The starting design is a helical, 94-residue minibinder that sits against an HTH arsR-type domain-containing protein from Methanobrevibacter.

Target sequence: MDIKDDMRIISLLLRSKKRVEVLKSLEFEDKIPSKISKDIGDNSNHVSKYLKSLKDADLVVCLNEEDNRYRFYSITDKGSYYLKQVKDKYE

Starting design: NINLDEEDKKFVEMLSAVLYKIIREKILNNIEEFKKILEKFRENGVLDDEEKEKILKIVKGEPSEEKAEKVMKVFDTIEPRLTKLFVKVYKKYQ

Every structure and outcome here is a model's prediction, plausible but never checked by experiment.

The binder's first helix lays Phe11, Met14, Leu15, Val18, Leu19 and Ile22 across a helical target surface that includes Met7, Ile10, Leu14 and Gln85. Its second helix reaches target Met1 and Ile3, while its fourth meets target Met7, Arg8 and Arg15. Each trial mutates the current lead, initially this design, and is compared with it.

Q: What does V89L do in the binder's fourth helix?

A: The ranking holds steady. Leucine rests against target Met7 as valine did, and the extra carbon brings no evident advantage.

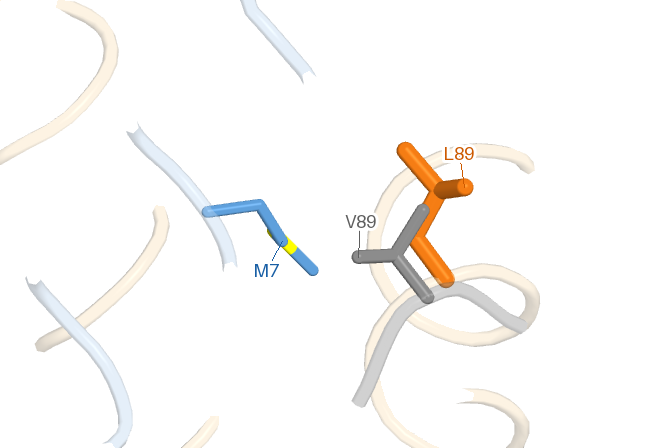
V89L beside target Met7, with the old side chain gray, the new one orange and the target blue. Only one of the repeated predictions is pictured each time, with dashes for its possible hydrogen bonds; the text counts only contacts that most of the models share.

Q: What about V18P/L85F, in the first and fourth helices?

A: It comes out about level. Pro18 keeps valine's contacts with target Ile10 and Gln85 but drops Leu14 and Lys89, and Phe85 leaves target Met7. New contacts from binder Ile22 and Ile23 may compensate.

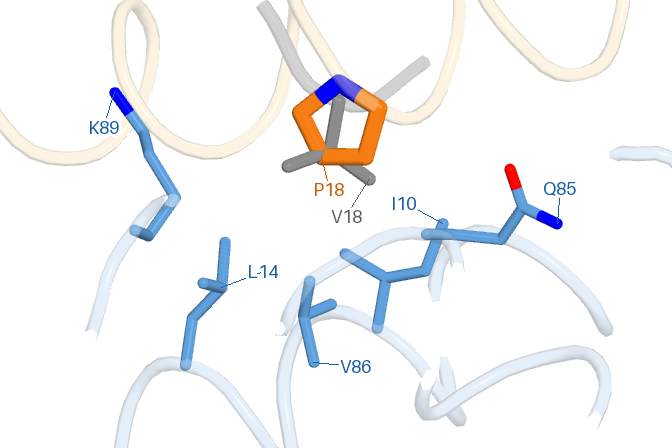
V18P among target Ile10, Leu14, Gln85 and Lys89.

Q: How does the fourth helix take L85K/Y93S?

A: The pair is a predicted loss. Leu85 lay against target Met7, and Tyr93 against target Arg8. The variant cannot be placed reliably; lost nonpolar surface is a plausible cause, but neither mutation can be singled out.

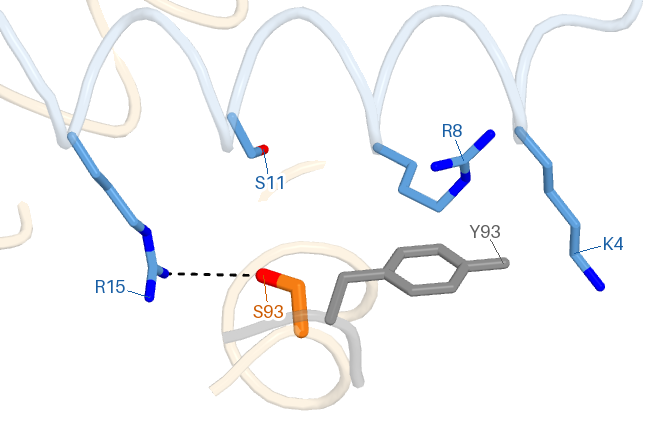
Y93S near target Arg8, Ser11 and Arg15.

Q: Suppose two glutamates are replaced, in E25I/E33R?

A: This ranks lower. Glu25 only grazed target Gln85, whereas Glu33 hydrogen-bonded to the backbone of target Met1. Arginine may suit that chain end poorly, though the new arrangement is too uncertain to tell.

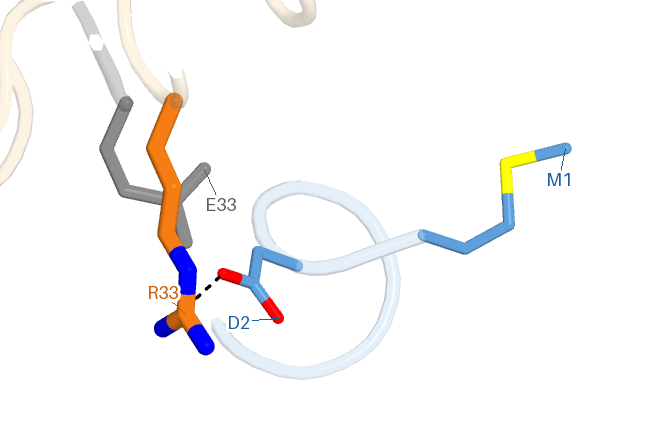
E33R beside target Met1 and Asp2.

Q: What follows from V18F/L19Q, midway along the first helix?

A: A large predicted loss follows, with no dependable placement. Val18 touched target Ile10 and Leu14, and Leu19 touched target Asp6 and Met7. Adding both bulk and polarity probably disrupts this largely hydrophobic patch.

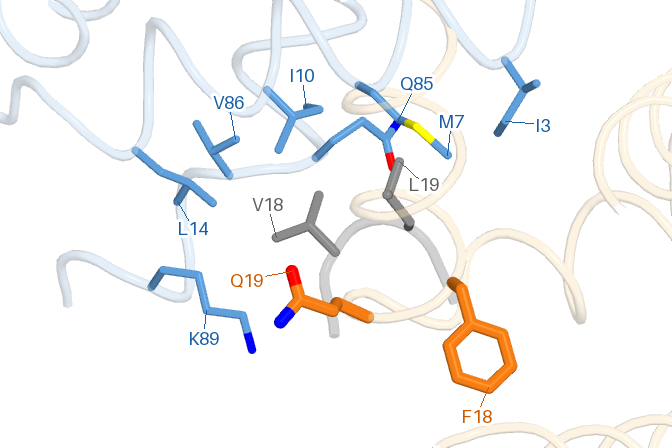
V18F/L19Q laid onto the earlier design's pose, near target Met7, Ile10 and Leu14.

Q: And V18F alone?

A: It is expected to hurt, though less than the pair. The position of the binder is again uncertain, but a ring may not fit valine's space among target Ile10, Leu14, Gln85 and Lys89. The comparison suggests that L19Q added its own cost.

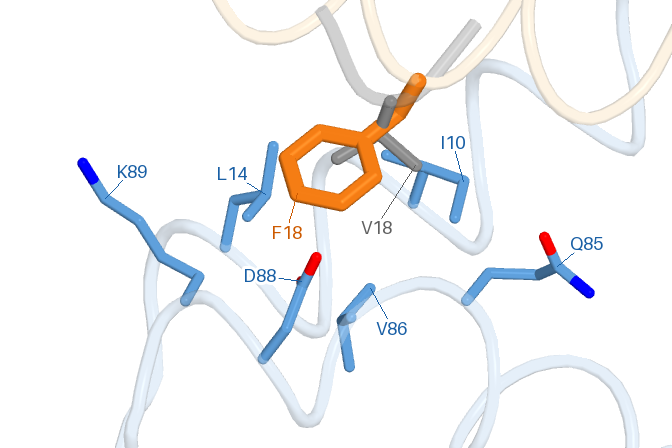
V18F among target Ile10, Leu14, Gln85 and Lys89.

Q: How does M14D/I22V fare, on the same helix?

A: It ranks higher and becomes the current lead. Asp14 retains methionine's contact with target Leu14 and adds a salt bridge to target Lys89. Val22 keeps target Gln85 but releases Ile10, which binder Leu19 now reaches. The charge pairing may contribute, although the two mutations arrive together.

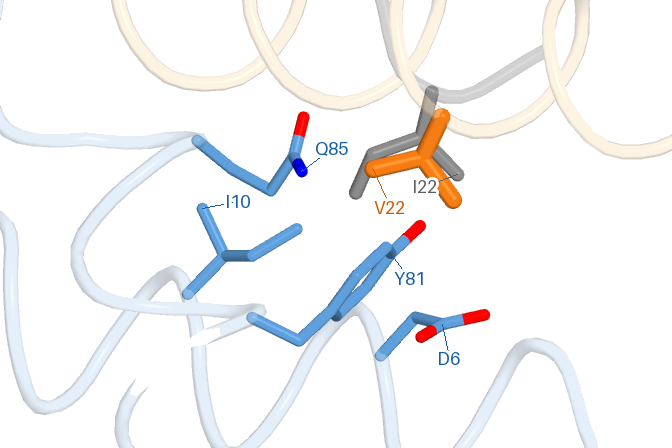
I22V near target Asp6, Ile10, Tyr81 and Gln85.

Q: What happens with V22I/E25P?

A: Little changes. Restored Ile22 adds contacts with target Asp6 and Ile10, while Pro25 gives up a faint touch on target Tyr81. Either branched side chain seems acceptable at binder position 22.

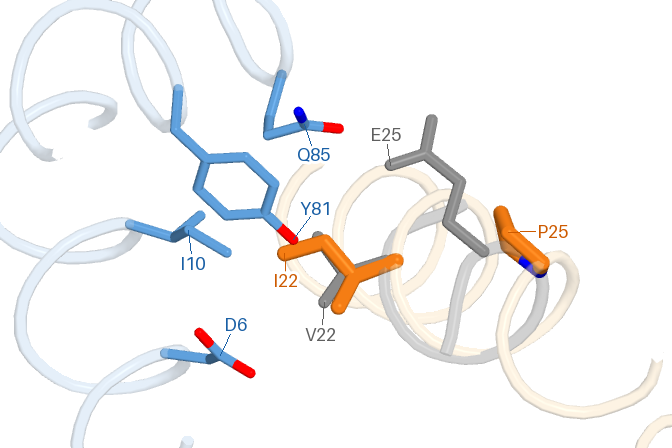
V22I/E25P near target Asp6, Ile10, Tyr81 and Gln85.

Q: Where does E33S/Q94W land?

A: It roughly ties. Ser33 removes a negative charge near target Asp6 but loosens contact with target Met1. Terminal Trp94 leans on target Arg15, while binder Tyr93 loses its hold on target Arg8 and Arg15, so the effects may cancel.

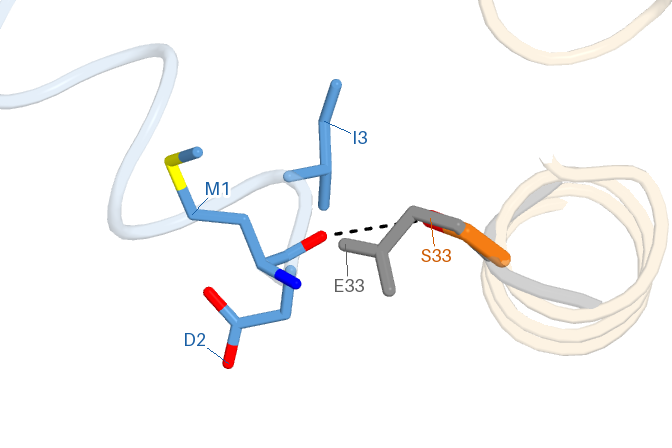
E33S beside target Met1, Asp2 and Ile3.

Q: What does L19A do?

A: The design ranks lower. Leu19 spanned target Asp6, Met7 and Ile10, whereas alanine merely brushes Ile10. A methyl group appears too short to fill this space.

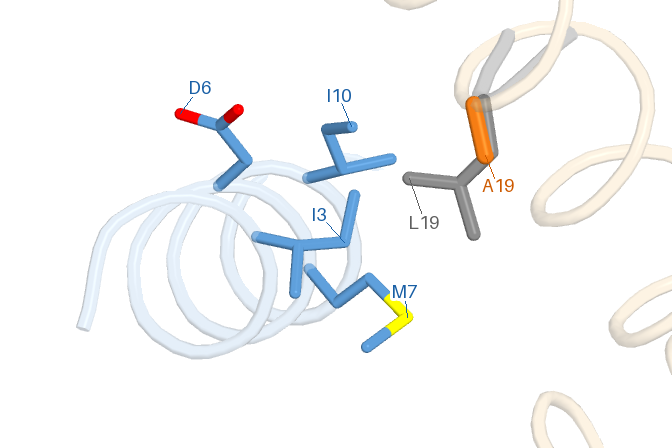
L19A facing target Asp6, Met7 and Ile10.

Q: How about D14N/Q94S?

A: The prediction is essentially unchanged. Asn14 loses the salt bridge to target Lys89, and Ser94 skims target Arg15 as glutamine did. Either the bridge matters little, or a new hydrogen bond from binder Glu25 to target Gln85 may offset it.

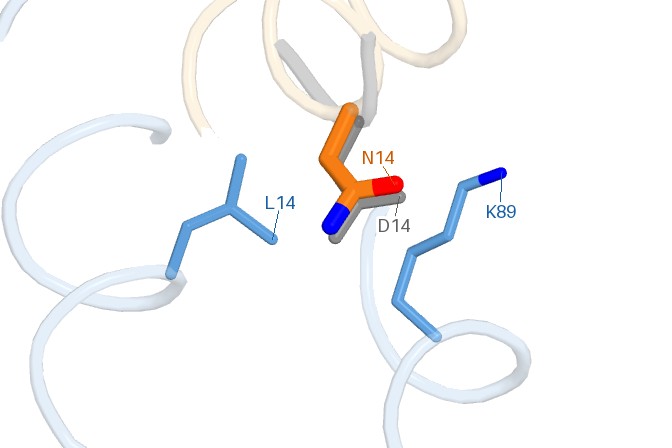
D14N beside target Leu14 and Lys89.

Q: What comes of N44E/Y90M, in the second and fourth helices?

A: It brings a large predicted gain, and both mutations join the current lead. Neither residue at binder position 44 holds a lasting target contact. Met90 keeps the backbone hydrogen bond to target Arg15 but loses tyrosine's packing there. Elsewhere, binder Lys26, Glu33 and Tyr93 pick up target Met1, Asp2 and Met7, respectively. The binder may settle better overall, but contacts at the mutated sites do not explain the gain.

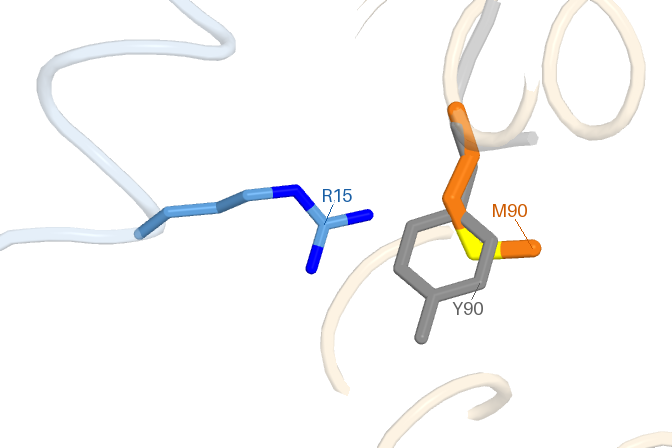
Y90M beside target Arg15.

Q: What is the effect of K21S, in the first helix?

A: It is expected to hurt. Lys21 hydrogen-bonded to the backbone of target Lys84, while serine only grazes target Gln85. The three contacts just gained also vanish, so the cost may extend beyond lysine's lost reach.

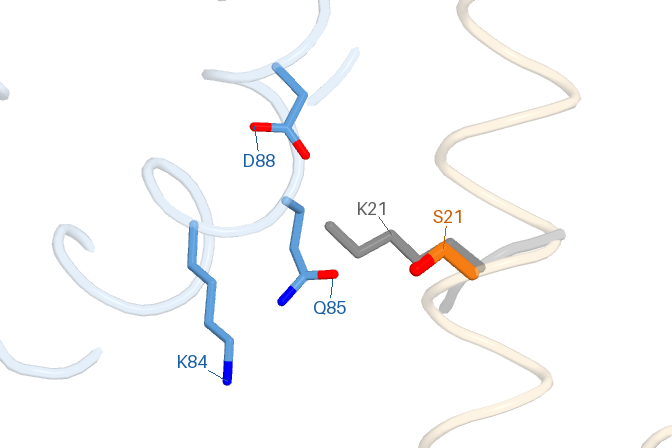
K21S near target Lys84, Gln85 and Asp88.

Q: Suppose the first helix carries F11E/V18H?

A: That is a predicted loss. Glu11 forms a salt bridge with target Arg15 but gives up phenylalanine's contact with target Leu14. His18 hydrogen-bonds to target Asp6 and leaves Gln85 and Lys89. The binder shifts, and its Leu19 slips off target Asp6 and Met7. The new polar bonds apparently cannot replace the old packing.

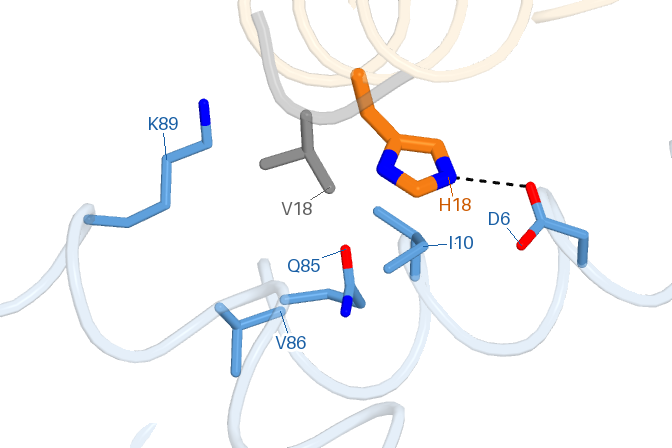
V18H near target Asp6, Ile10 and Gln85.

Q: How does V18P/K40Y compare?

A: It ranks far lower. Tyr40 gains packing against target Ile3 and Lys4, while Pro18 loses target Lys89. Proline lacks the backbone hydrogen that a helix uses for bonding, so strain is one possible cause.

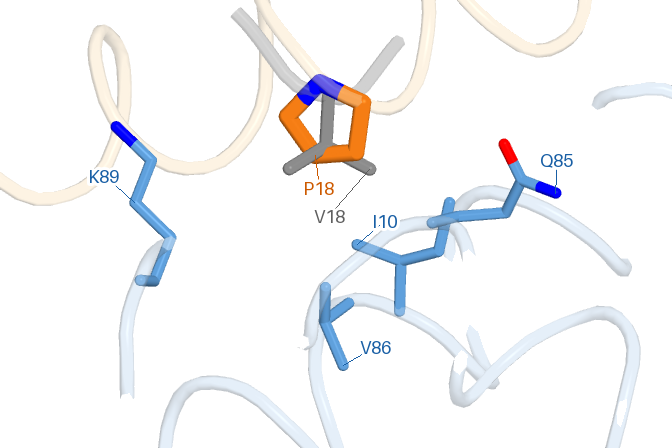
V18P among target Ile10, Gln85, Val86 and Lys89.

Q: And V18P/V22I?

A: Again the predicted loss is large. Ile22 adds target Asp6 and Tyr81, but Pro18 drops target Lys89, and binder Lys26 loses its bonds to target Met1 and Asp6. Since isoleucine was tolerated earlier, proline is the likelier cause.

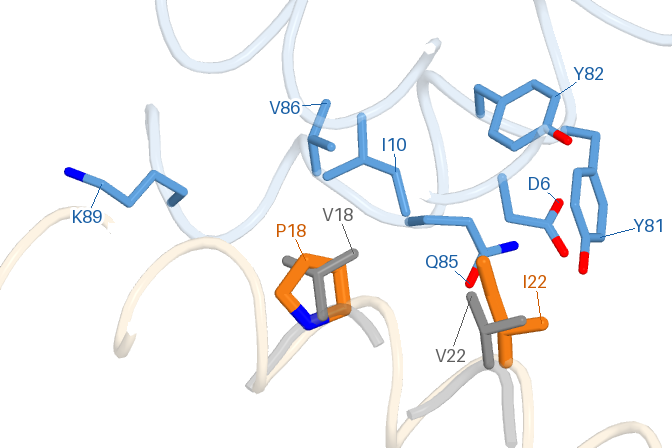
V18P/V22I near target Asp6, Ile10, Tyr81 and Gln85.

Q: What does I37T do in the second helix?

A: It is expected to help and enters the current lead. Threonine meets target Ile3 as isoleucine did. Binder Ile23 now reaches that residue too, and Glu33 rests on target Met1, although Lys21 loses its bond to target Lys84. The smaller side chain may let the start of the target chain nestle closer.

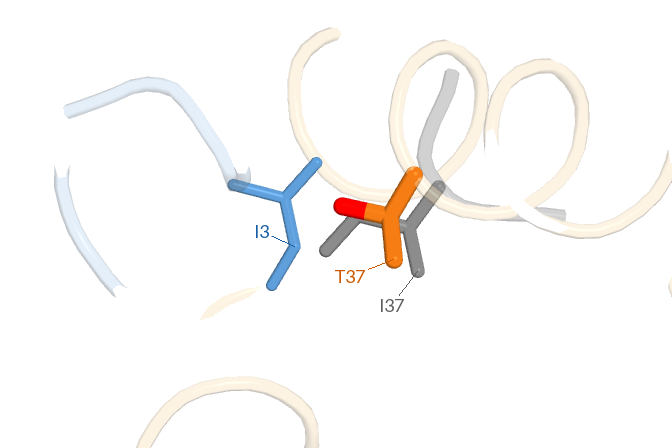
I37T beside target Ile3.

Q: What about V18P by itself?

A: It ranks far lower, and here proline alone is responsible. It keeps target Ile10 and Gln85 but loses Lys89, and binder Tyr93 leaves target Met7. Helix distortion is plausible, yet V18P/L85F was neutral in the starting design, so any such penalty seems to depend on the surrounding sequence.

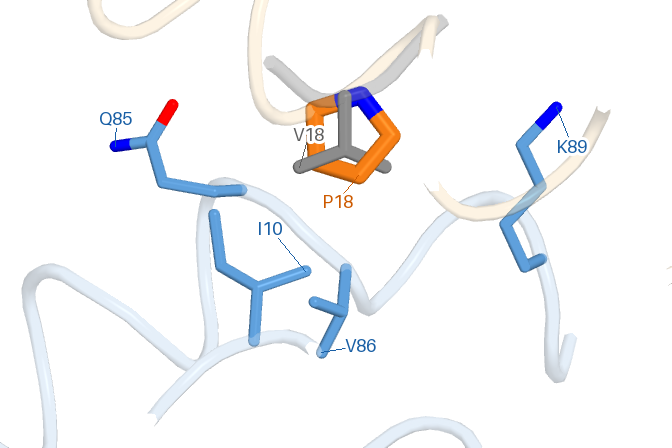
V18P facing target Ile10, Gln85, Val86 and Lys89.

The best design overall carries M14D/I22V/I37T/N44E/Y90M. It ranks far higher than the start, and its interface is predicted with confidence.

Final design: NINLDEEDKKFVEDLSAVLYKVIREKILNNIEEFKKTLEKFREEGVLDDEEKEKILKIVKGEPSEEKAEKVMKVFDTIEPRLTKLFVKVMKKYQ

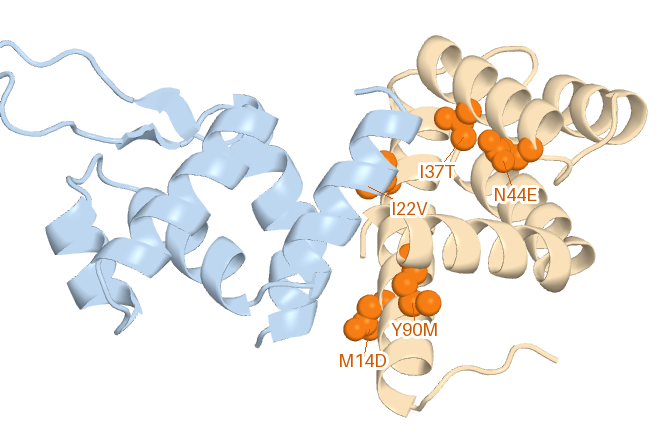
The final complex, with the target pale blue, the binder pale orange and side chains that differ from the start as orange spheres.

The predictions favor a binder whose first helix presents a hydrophobic face to target Met7, Ile10 and Leu14. Binder Phe11 and Leu15 form part of that face, with the clearest preferences being a compact valine at 18 and a leucine-sized side chain at 19. Position 22 accepts valine or isoleucine. From the fourth helix, nonpolar Leu85 and Val89 and aromatic Tyr93 cover target Met7.

Around this core, the predictions favor lysine over serine at binder position 21, and threonine over isoleucine at 37, facing target Ile3. Binder Lys26 pairs with target Asp6, and Asp14 with target Lys89, though the latter bridge appears dispensable. Binder Glu44 and Met90 are favored as a pair, for reasons the contacts leave open.

The changes to avoid are proline or phenylalanine at 18, alanine or probably glutamine at 19, and polar replacements across the hydrophobic face, even when they offer new hydrogen bonds.